Side-chain changes in a minibinder against archaeal elongation factor 1-beta

A face of beta strands that mixes aromatic and aliphatic side chains with charged ones poses a double problem: a binder must cover the nonpolar surface while accommodating the charges around it. The target here is elongation factor 1-beta from a Candidatus Bathyarchaeota archaeon, and the binder is a helical protein of 84 residues. All structures and all shifts in binding come from computation, not experiment.

Target sequence: MKERLVMVQLKIFPENNEVNLEKLKRDITSVLPQTMNIKKIVEEDLAYGYKVLKAFITMPEETEGGTTKLEEIISSVSGVTQVDVELVWRYEF

Starting binder sequence: SRKIRELRRRARGLMPESDADAIADDVERLGLSPEEAAEALAEAALDHVYDQMRERGLSRRVSERDKETIYDIYLDDIRAALAQ

Structure prediction before any mutation:
């Protein structure tokens, strides 16, 4: 039986407006375990020169620790100061 | 056709079966192109995401930009699936 997936929508806050966002996206991609897959990362302007990342990541619904595990993994990336989980929904594709 | 059967199967993974079947029937009846079919499915999948969020009282927290991004995610996945 294939695992059921959820989509997790996250907002990821860089430390400051000097963080290289393309490198940050690559670093986030590289730290995720094989069961967690990025479907899309987009940039959002919050203030002059400061952008956050909005990420849409699938993971198994039964992931131990739920979204907290994902938050911890992304928060460990250099240049990330905060991670907020905004929404979670079933993604059965 | 074989493409309609595959489309119906994939759609049933994205939304309730009755909604998936209705869209597949419309695609066949109206002769929609693969691109038109993918767009219709992505719109329906997005609607189903809203239904899940509405059930949880969260639908007002999805911005228009987020809706566009979610639509694009589904559209990309559907296009890839139909291209096989």
């Amino acid at each position: 039986m294939k695992e059921r997936l959820v989509m997790v929508q996250l907002k990821i806050f860089p430390e400051n407006n000097e963080v290289n966002l393309e490198k940050l996206k690559r670093d986030i991609t590289s730290v995720l375990p094989q069961t967690m897959n990025i479907k899309k990362i987009v940039e959002e302007d919050l203030a002059y020169g400061y952008k956050v990342l909005k990420a849409f990541i699938t993971m198994p619904e039964e992931t131990e620790g739920g979204t907290t595990k994902l938050e911890e993994i992304i928060s460990s990336v250099s240049g990330v100061t905060q991670v907020d989980v905004e929404l979670v929904w079933r993604y059965e594709f | 056709s074989r493409k309609i059967r595959e489309l119906r199967r994939r759609a049933r993974g994205l939304m309730p079966e009755s909604d998936a079947d209705a869209i597949a029937d419309d695609v066949e009846r109206l002769g929609l192109s693969p691109e038109e079919a993918a767009e219709a499915l992505a719109e329906a999948a997005l609607d189903h995401v809203y239904d899940q969020m509405r059930e949880r009282g969260l639908s007002r927290r999805v911005s228009e930009r987020d809706k566009e991004t979610i639509y694009d995610i589904y559209l990309d996945d559907i296009r890839a699936a139909l291209a096989q």

In the starting model, binder helix 3 lies against target L87 and W89. Helix 4 runs past target Q9, K54, F56, K39 and K40 to Y91 and F93, and helix 1 also reaches F93. Every change is made in the binder, and each step is compared with the baseline, the best design up to that point.

Step 1 is R65N/I73W, and the predicted result is much poorer binding. Binder R65 only grazes target E43 and E44, whereas I73 rests against target K39, K40 and F56. The variant cannot be placed reliably on the target, so its contacts are unknown. Crowding by tryptophan is one possible cause, and the pair is discarded.

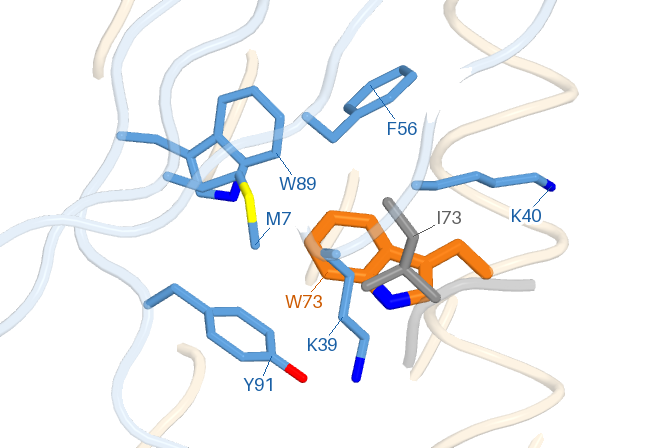
I73W near target K39, K40, F56 and Y91, with the old side chain in gray, the new one in orange and target residues in blue. Throughout, dashed lines are the polar contacts of just the one model drawn; a bond that most other predictions lack is treated as absent in the text.

In step 2, the complex formed with L14E/Y74Q is likely looser than the baseline complex. Glutamate at 14 gives up leucine's contact with target F93. Glutamine at 74 still touches target Y91 but lacks tyrosine's hydrogen bond to W89. Both changes put polar side chains beside aromatic ones, which may explain the loss, and neither is kept.

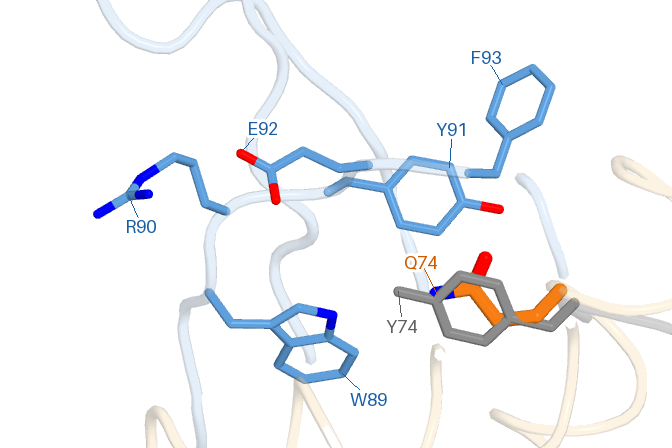
Y74Q with target W89, Y91 and F93.

For step 3, D66E/Y74H is expected to leave binding about the same. The longer acid keeps the hydrogen bond to target Q9 and moves clear of E44, but loses the salt bridge to K54. Histidine lies against target W89 and Y91 without tyrosine's hydrogen bond, suggesting that a ring of modest size can serve without it. The baseline stands.

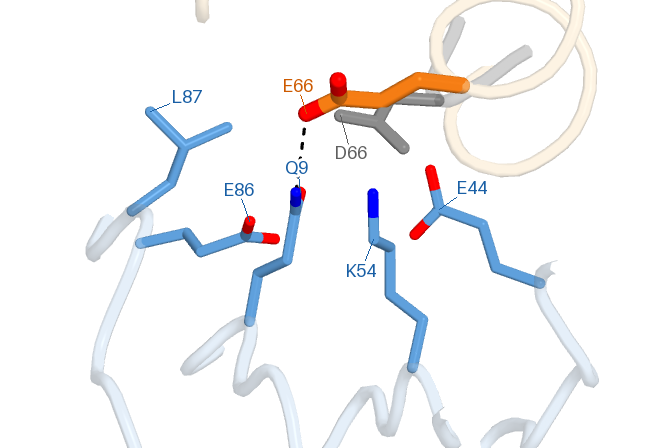
D66E with target Q9, E44, K54 and E86.

Step 4, S18N/V49A/M53W, gives improved predicted binding. Binder loop position 18 has no lasting target contact before or after. In helix 3, alanine still touches target W89, tryptophan takes over methionine's contacts with L87 and W89, and binder Q52 now lies against target W89 and R90. A broad indole plausibly covers this nonpolar patch better, with alanine making room, although the contributions are not separated. All three changes enter the baseline.

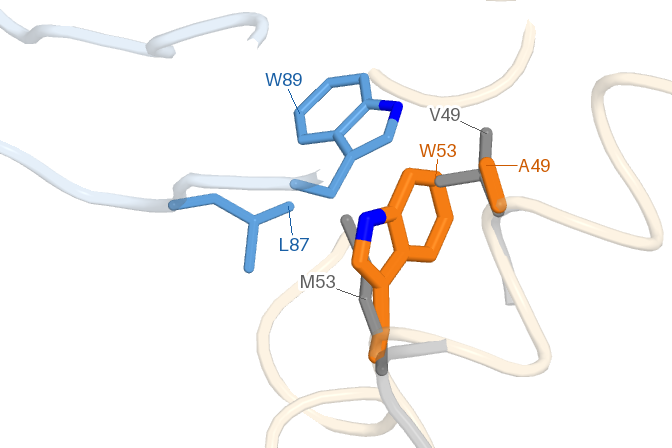
M53W and V49A with target L87 and W89.

With L14I/D77M in step 5, the complex is likely about as tight as before. Isoleucine only brushes the target's terminal residues. Methionine touches target Y91 but forfeits aspartate's hydrogen bond to it and the salt bridge to K39, while several contacts with F93 disappear. The contacts do not explain why these losses cost so little. The pair is not adopted.

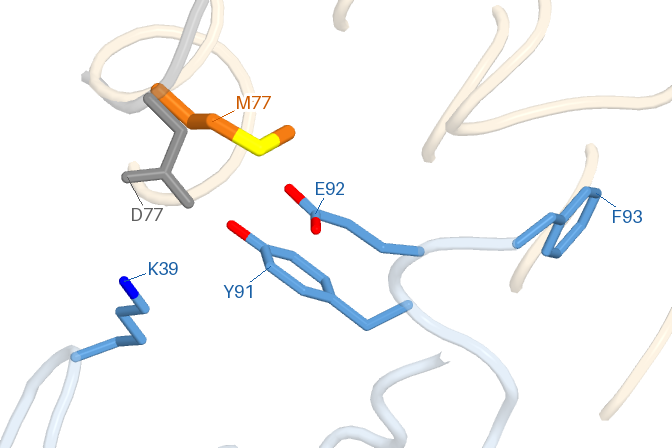
D77M with target K39, Y91 and F93.

In step 6, there is reason to expect weaker binding from L14F/A49V/W53F. Each new side chain keeps its predecessor's target partners: F93 for position 14, W89 for 49, and L87 and W89 for 53. Binder Q52, however, loses its hold on target W89 and R90. A smaller ring beside a larger neighbor may seat helix 3 differently, so the baseline retains A49 and W53.

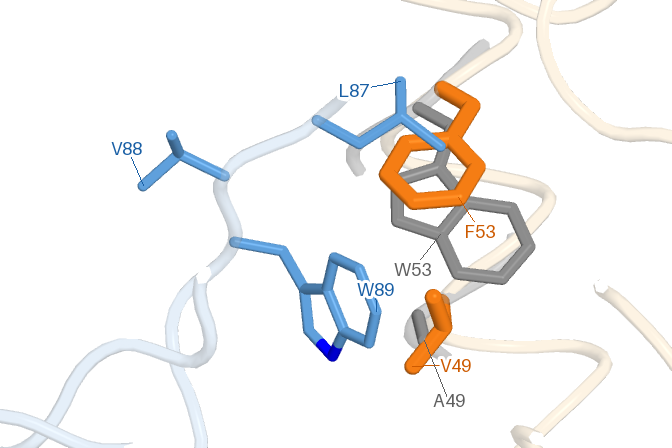
W53F and A49V with target L87, V88 and W89.

Step 7, R56Q/A81E, leaves predicted binding essentially unaffected. Glutamine reproduces arginine's hydrogen bond to the backbone of target V88, and glutamate touches target F93 as alanine does. Position 56 thus appears to need no positive charge to make this bond. Without a gain, the baseline is unchanged.

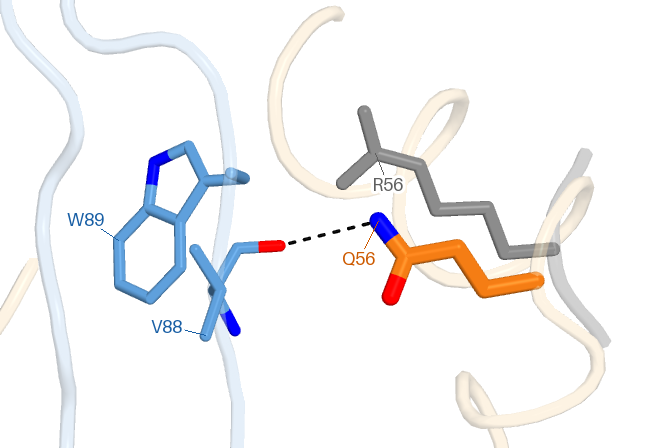
R56Q with target V88 and W89.

The complex bearing W53Y/I70L/D72E in step 8 is likely far looser. Tyrosine still meets target L87 and W89, but binder Q52 again loses target W89 and R90. Leucine at 70 keeps W89 and lets go of F56, while glutamate at 72 gains a salt bridge to target K40. The new ion pair apparently cannot offset a poorer fit around the aromatic residues, and the set is dropped.

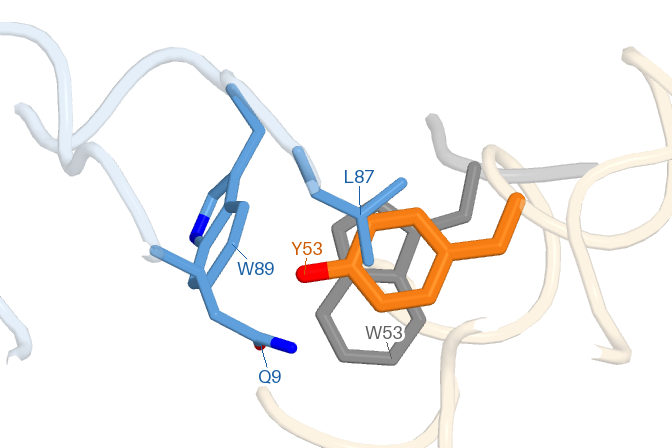
W53Y with target Q9, L87 and W89.

Step 9, Q52R/A81M, is expected to make binding neither stronger nor weaker. Arginine abandons glutamine's contacts with target W89 and R90, including a backbone hydrogen bond, and methionine leaves target F93. Elsewhere, binder R61 forms hydrogen bonds to target Q9 and E86, and binder D76 pairs with target K40. These gains may compensate, but the changes are not carried forward.

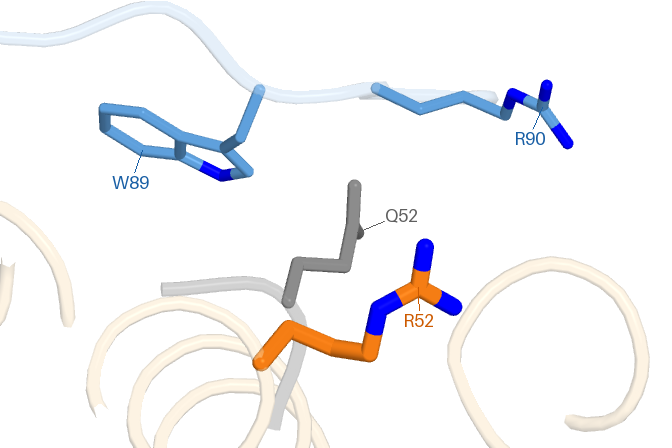
Q52R with target W89 and R90.

For I73W/Y74L in step 10, the prediction is much poorer binding. Tryptophan keeps isoleucine's target partners, reaches M7 and W89, and forms a hydrogen bond to Y91. Leucine touches Y91 but cannot make tyrosine's bond to target W89. A wider footprint need not mean a better fit: the indole may be too bulky, though the loss of Y74 could also contribute. Both changes are rejected.

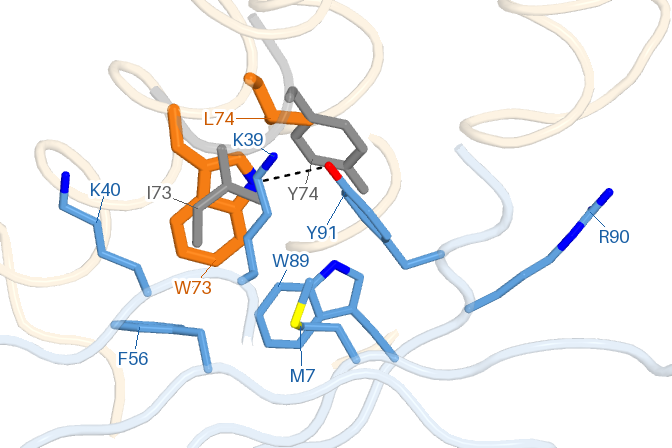
I73W and Y74L with target M7, F56, W89 and Y91.

In step 11, the complex with D72E/I73L is likely no different in strength. Glutamate makes no lasting contact, so its salt bridge in step 8 seems to depend on context. Leucine keeps target K39 and F56, loses K40, and bonds to Y91 through its backbone. An aliphatic side chain of the same size appears acceptable at 73, and the baseline stays.

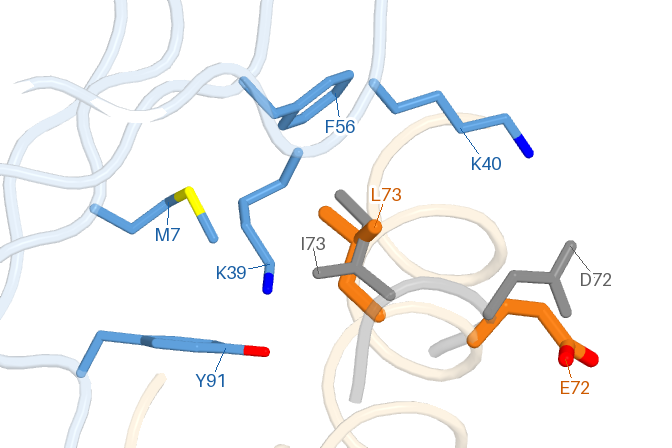
I73L and D72E with target K39, K40, F56 and Y91.

Step 12, D66Q/I73F/Y74W, is expected to weaken binding greatly. Glutamine preserves the hydrogen bond to target Q9 but not the salt bridge to K54. Phenylalanine extends to target M7 and Y91, and tryptophan trades the hydrogen bond to W89 for one to the Y91 backbone. Binder L14 and Q52 lose contacts, suggesting that the enlarged side chains shift the binder. The set is discarded.

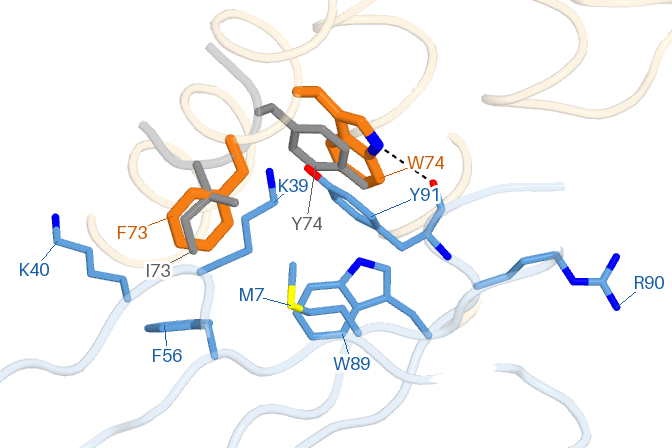
I73F and Y74W with target M7, F56, W89 and Y91.

Step 13, A24L/L46I, improves predicted binding. Neither position, in helix 2 and helix 3 respectively, holds a target contact before or after. Binder G13 nevertheless gains a backbone hydrogen bond with target E92, L14 reaches target Y91, and D76 pairs with target K40, while Q52 loses some contact with target R90. Altered packing within the binder may be responsible. Both changes join the baseline.

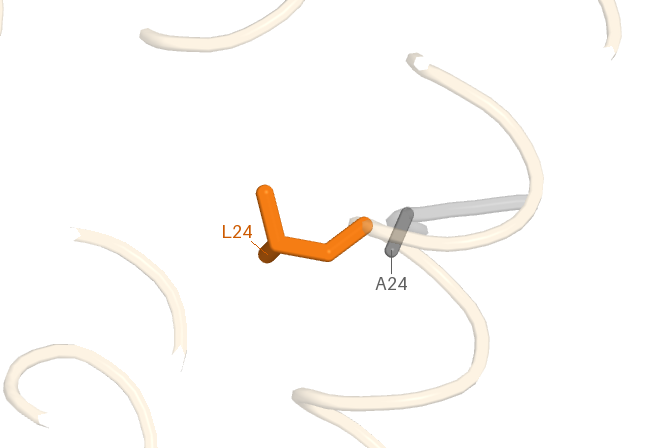
A24L, with no target residue near enough to be drawn.

The complex formed with G13E/E64R in step 14 is likely tighter than the new baseline complex. Neither new side chain engages the target, and position 13 loses its bond to target E92. Binder L14 releases target Y91 and F93, while binder M15, N18 and H48 meet target F93, R4 and E92, respectively. Replacing glycine may stabilize helix 1, but the contacts do not establish a cause. The pair is carried forward.

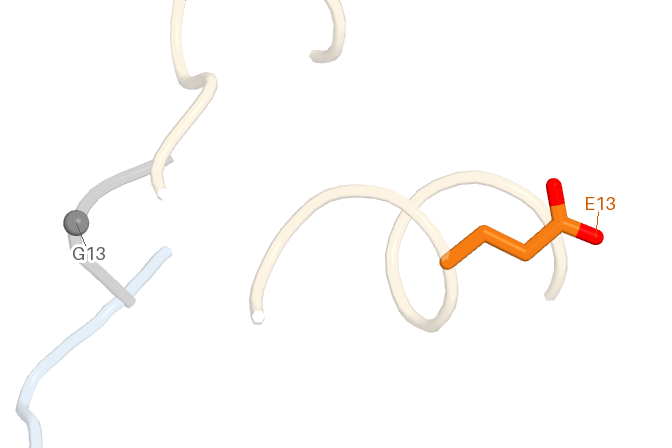
G13E, with the old binder laid onto the new pose and no target residue near enough to be drawn.

In step 15, there is reason to expect that V62I/I70N weakens binding. Isoleucine at loop position 62 touches target L87 just as valine does. Asparagine adds a hydrogen bond to target Q9 and stays against F56 and W89. Burying an amide between these rings probably costs more than the bond returns, and the pair is set aside.

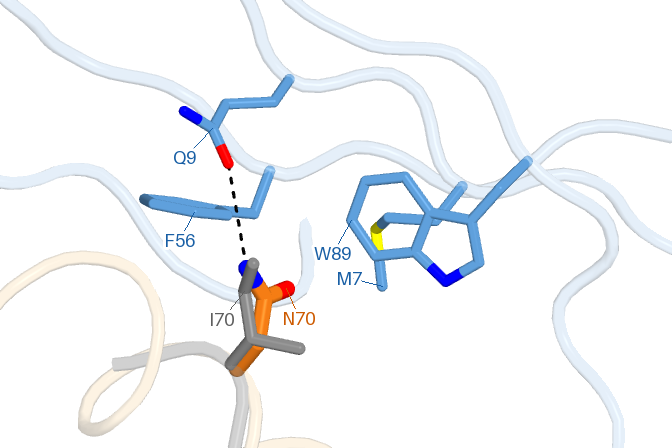
I70N with target Q9, F56 and W89.

Step 16, R65A/D77I, gives poorer predicted binding. Alanine removes a marginal contact with target E44. Isoleucine lies against target Y91 and F93 but loses aspartate's salt bridge to K39 and hydrogen bond to Y91, and binder Y74 also leaves Y91. Because methionine was tolerated in step 5, the branched shape or the change at 65 may matter more than the lost charge. Neither change is kept.

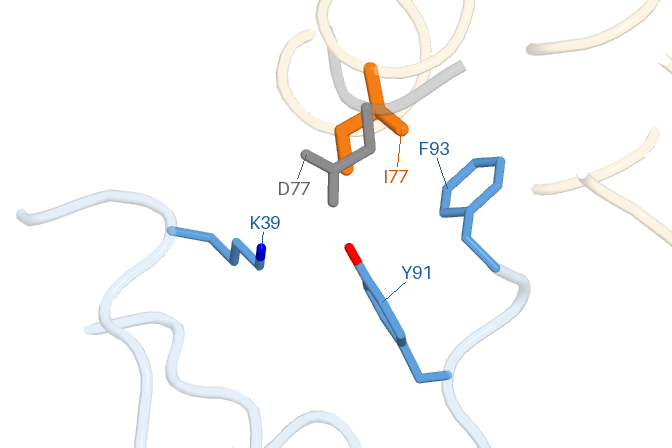
D77I with target K39, Y91 and F93.

With P16A/Q52F in step 17, the complex is likely much looser. Position 16 remains at the fringe, near target E92. Phenylalanine still touches target W89 and R90 but cannot bond to the R90 backbone, and binder R56 loses its bond to target V88. Since arginine at 52 also gave up the R90 bond without penalty, the ring's bulk or the removal of proline is a likelier cause. The baseline holds.

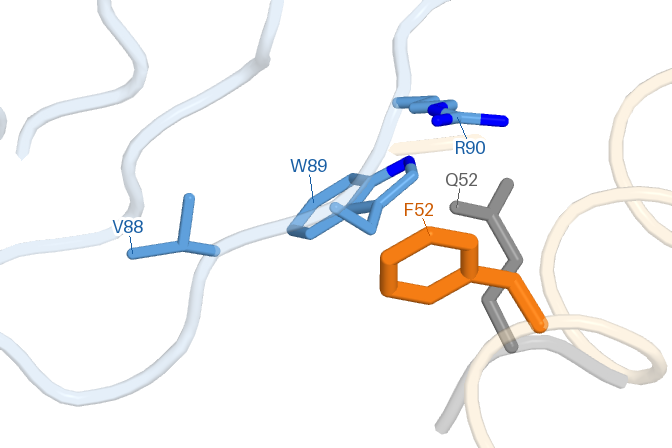
Q52F with target V88, W89 and R90.

The best design overall is that of step 14, carrying G13E/S18N/A24L/L46I/V49A/M53W/E64R. Its predicted binding is far better than that of the starting design, and its interface is modelled with confidence.

Final binder sequence: SRKIRELRRRARELMPENDADAILDDVERLGLSPEEAAEALAEAAIDHAYDQWRERGLSRRVSRRDKETIYDIYLDDIRAALAQ

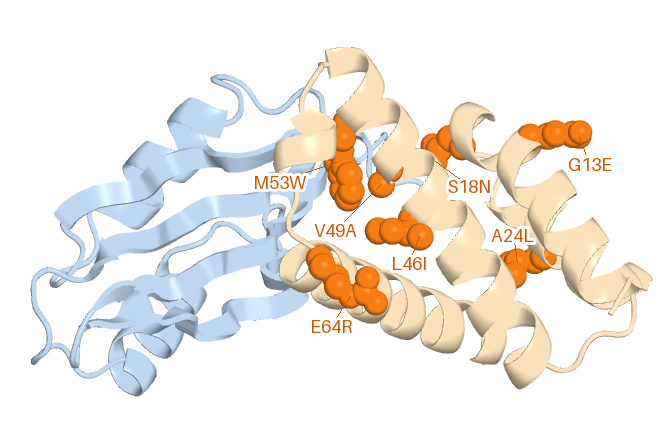
The final complex, with the target in pale blue, the binder in pale orange and side chains that differ from the start as orange spheres.

The predictions favor a binder that closely covers target L87, W89 and F56 and continues to Y91 and F93. In binder helix 3, this means tryptophan at 53 beside a small residue at 49. In helix 4, it means isoleucine at 70, isoleucine or leucine at 73, and tyrosine or possibly histidine at 74. Binder Q52 and R56 bond to the target backbone, while D66 and D77 face target K54 and K39, but each of these tolerates some replacement. Positions without direct target contact also merit attention.

The predictions disfavor aromatic residues at binder position 73, smaller rings at 53, leucine or asparagine at 70, glutamine, leucine or tryptophan at 74, phenylalanine at 52 and isoleucine at 77. Each was tested alongside other changes, so these are tendencies. Overall, a close fit to the target's nonpolar patch appears to count for more than an added hydrogen bond or salt bridge.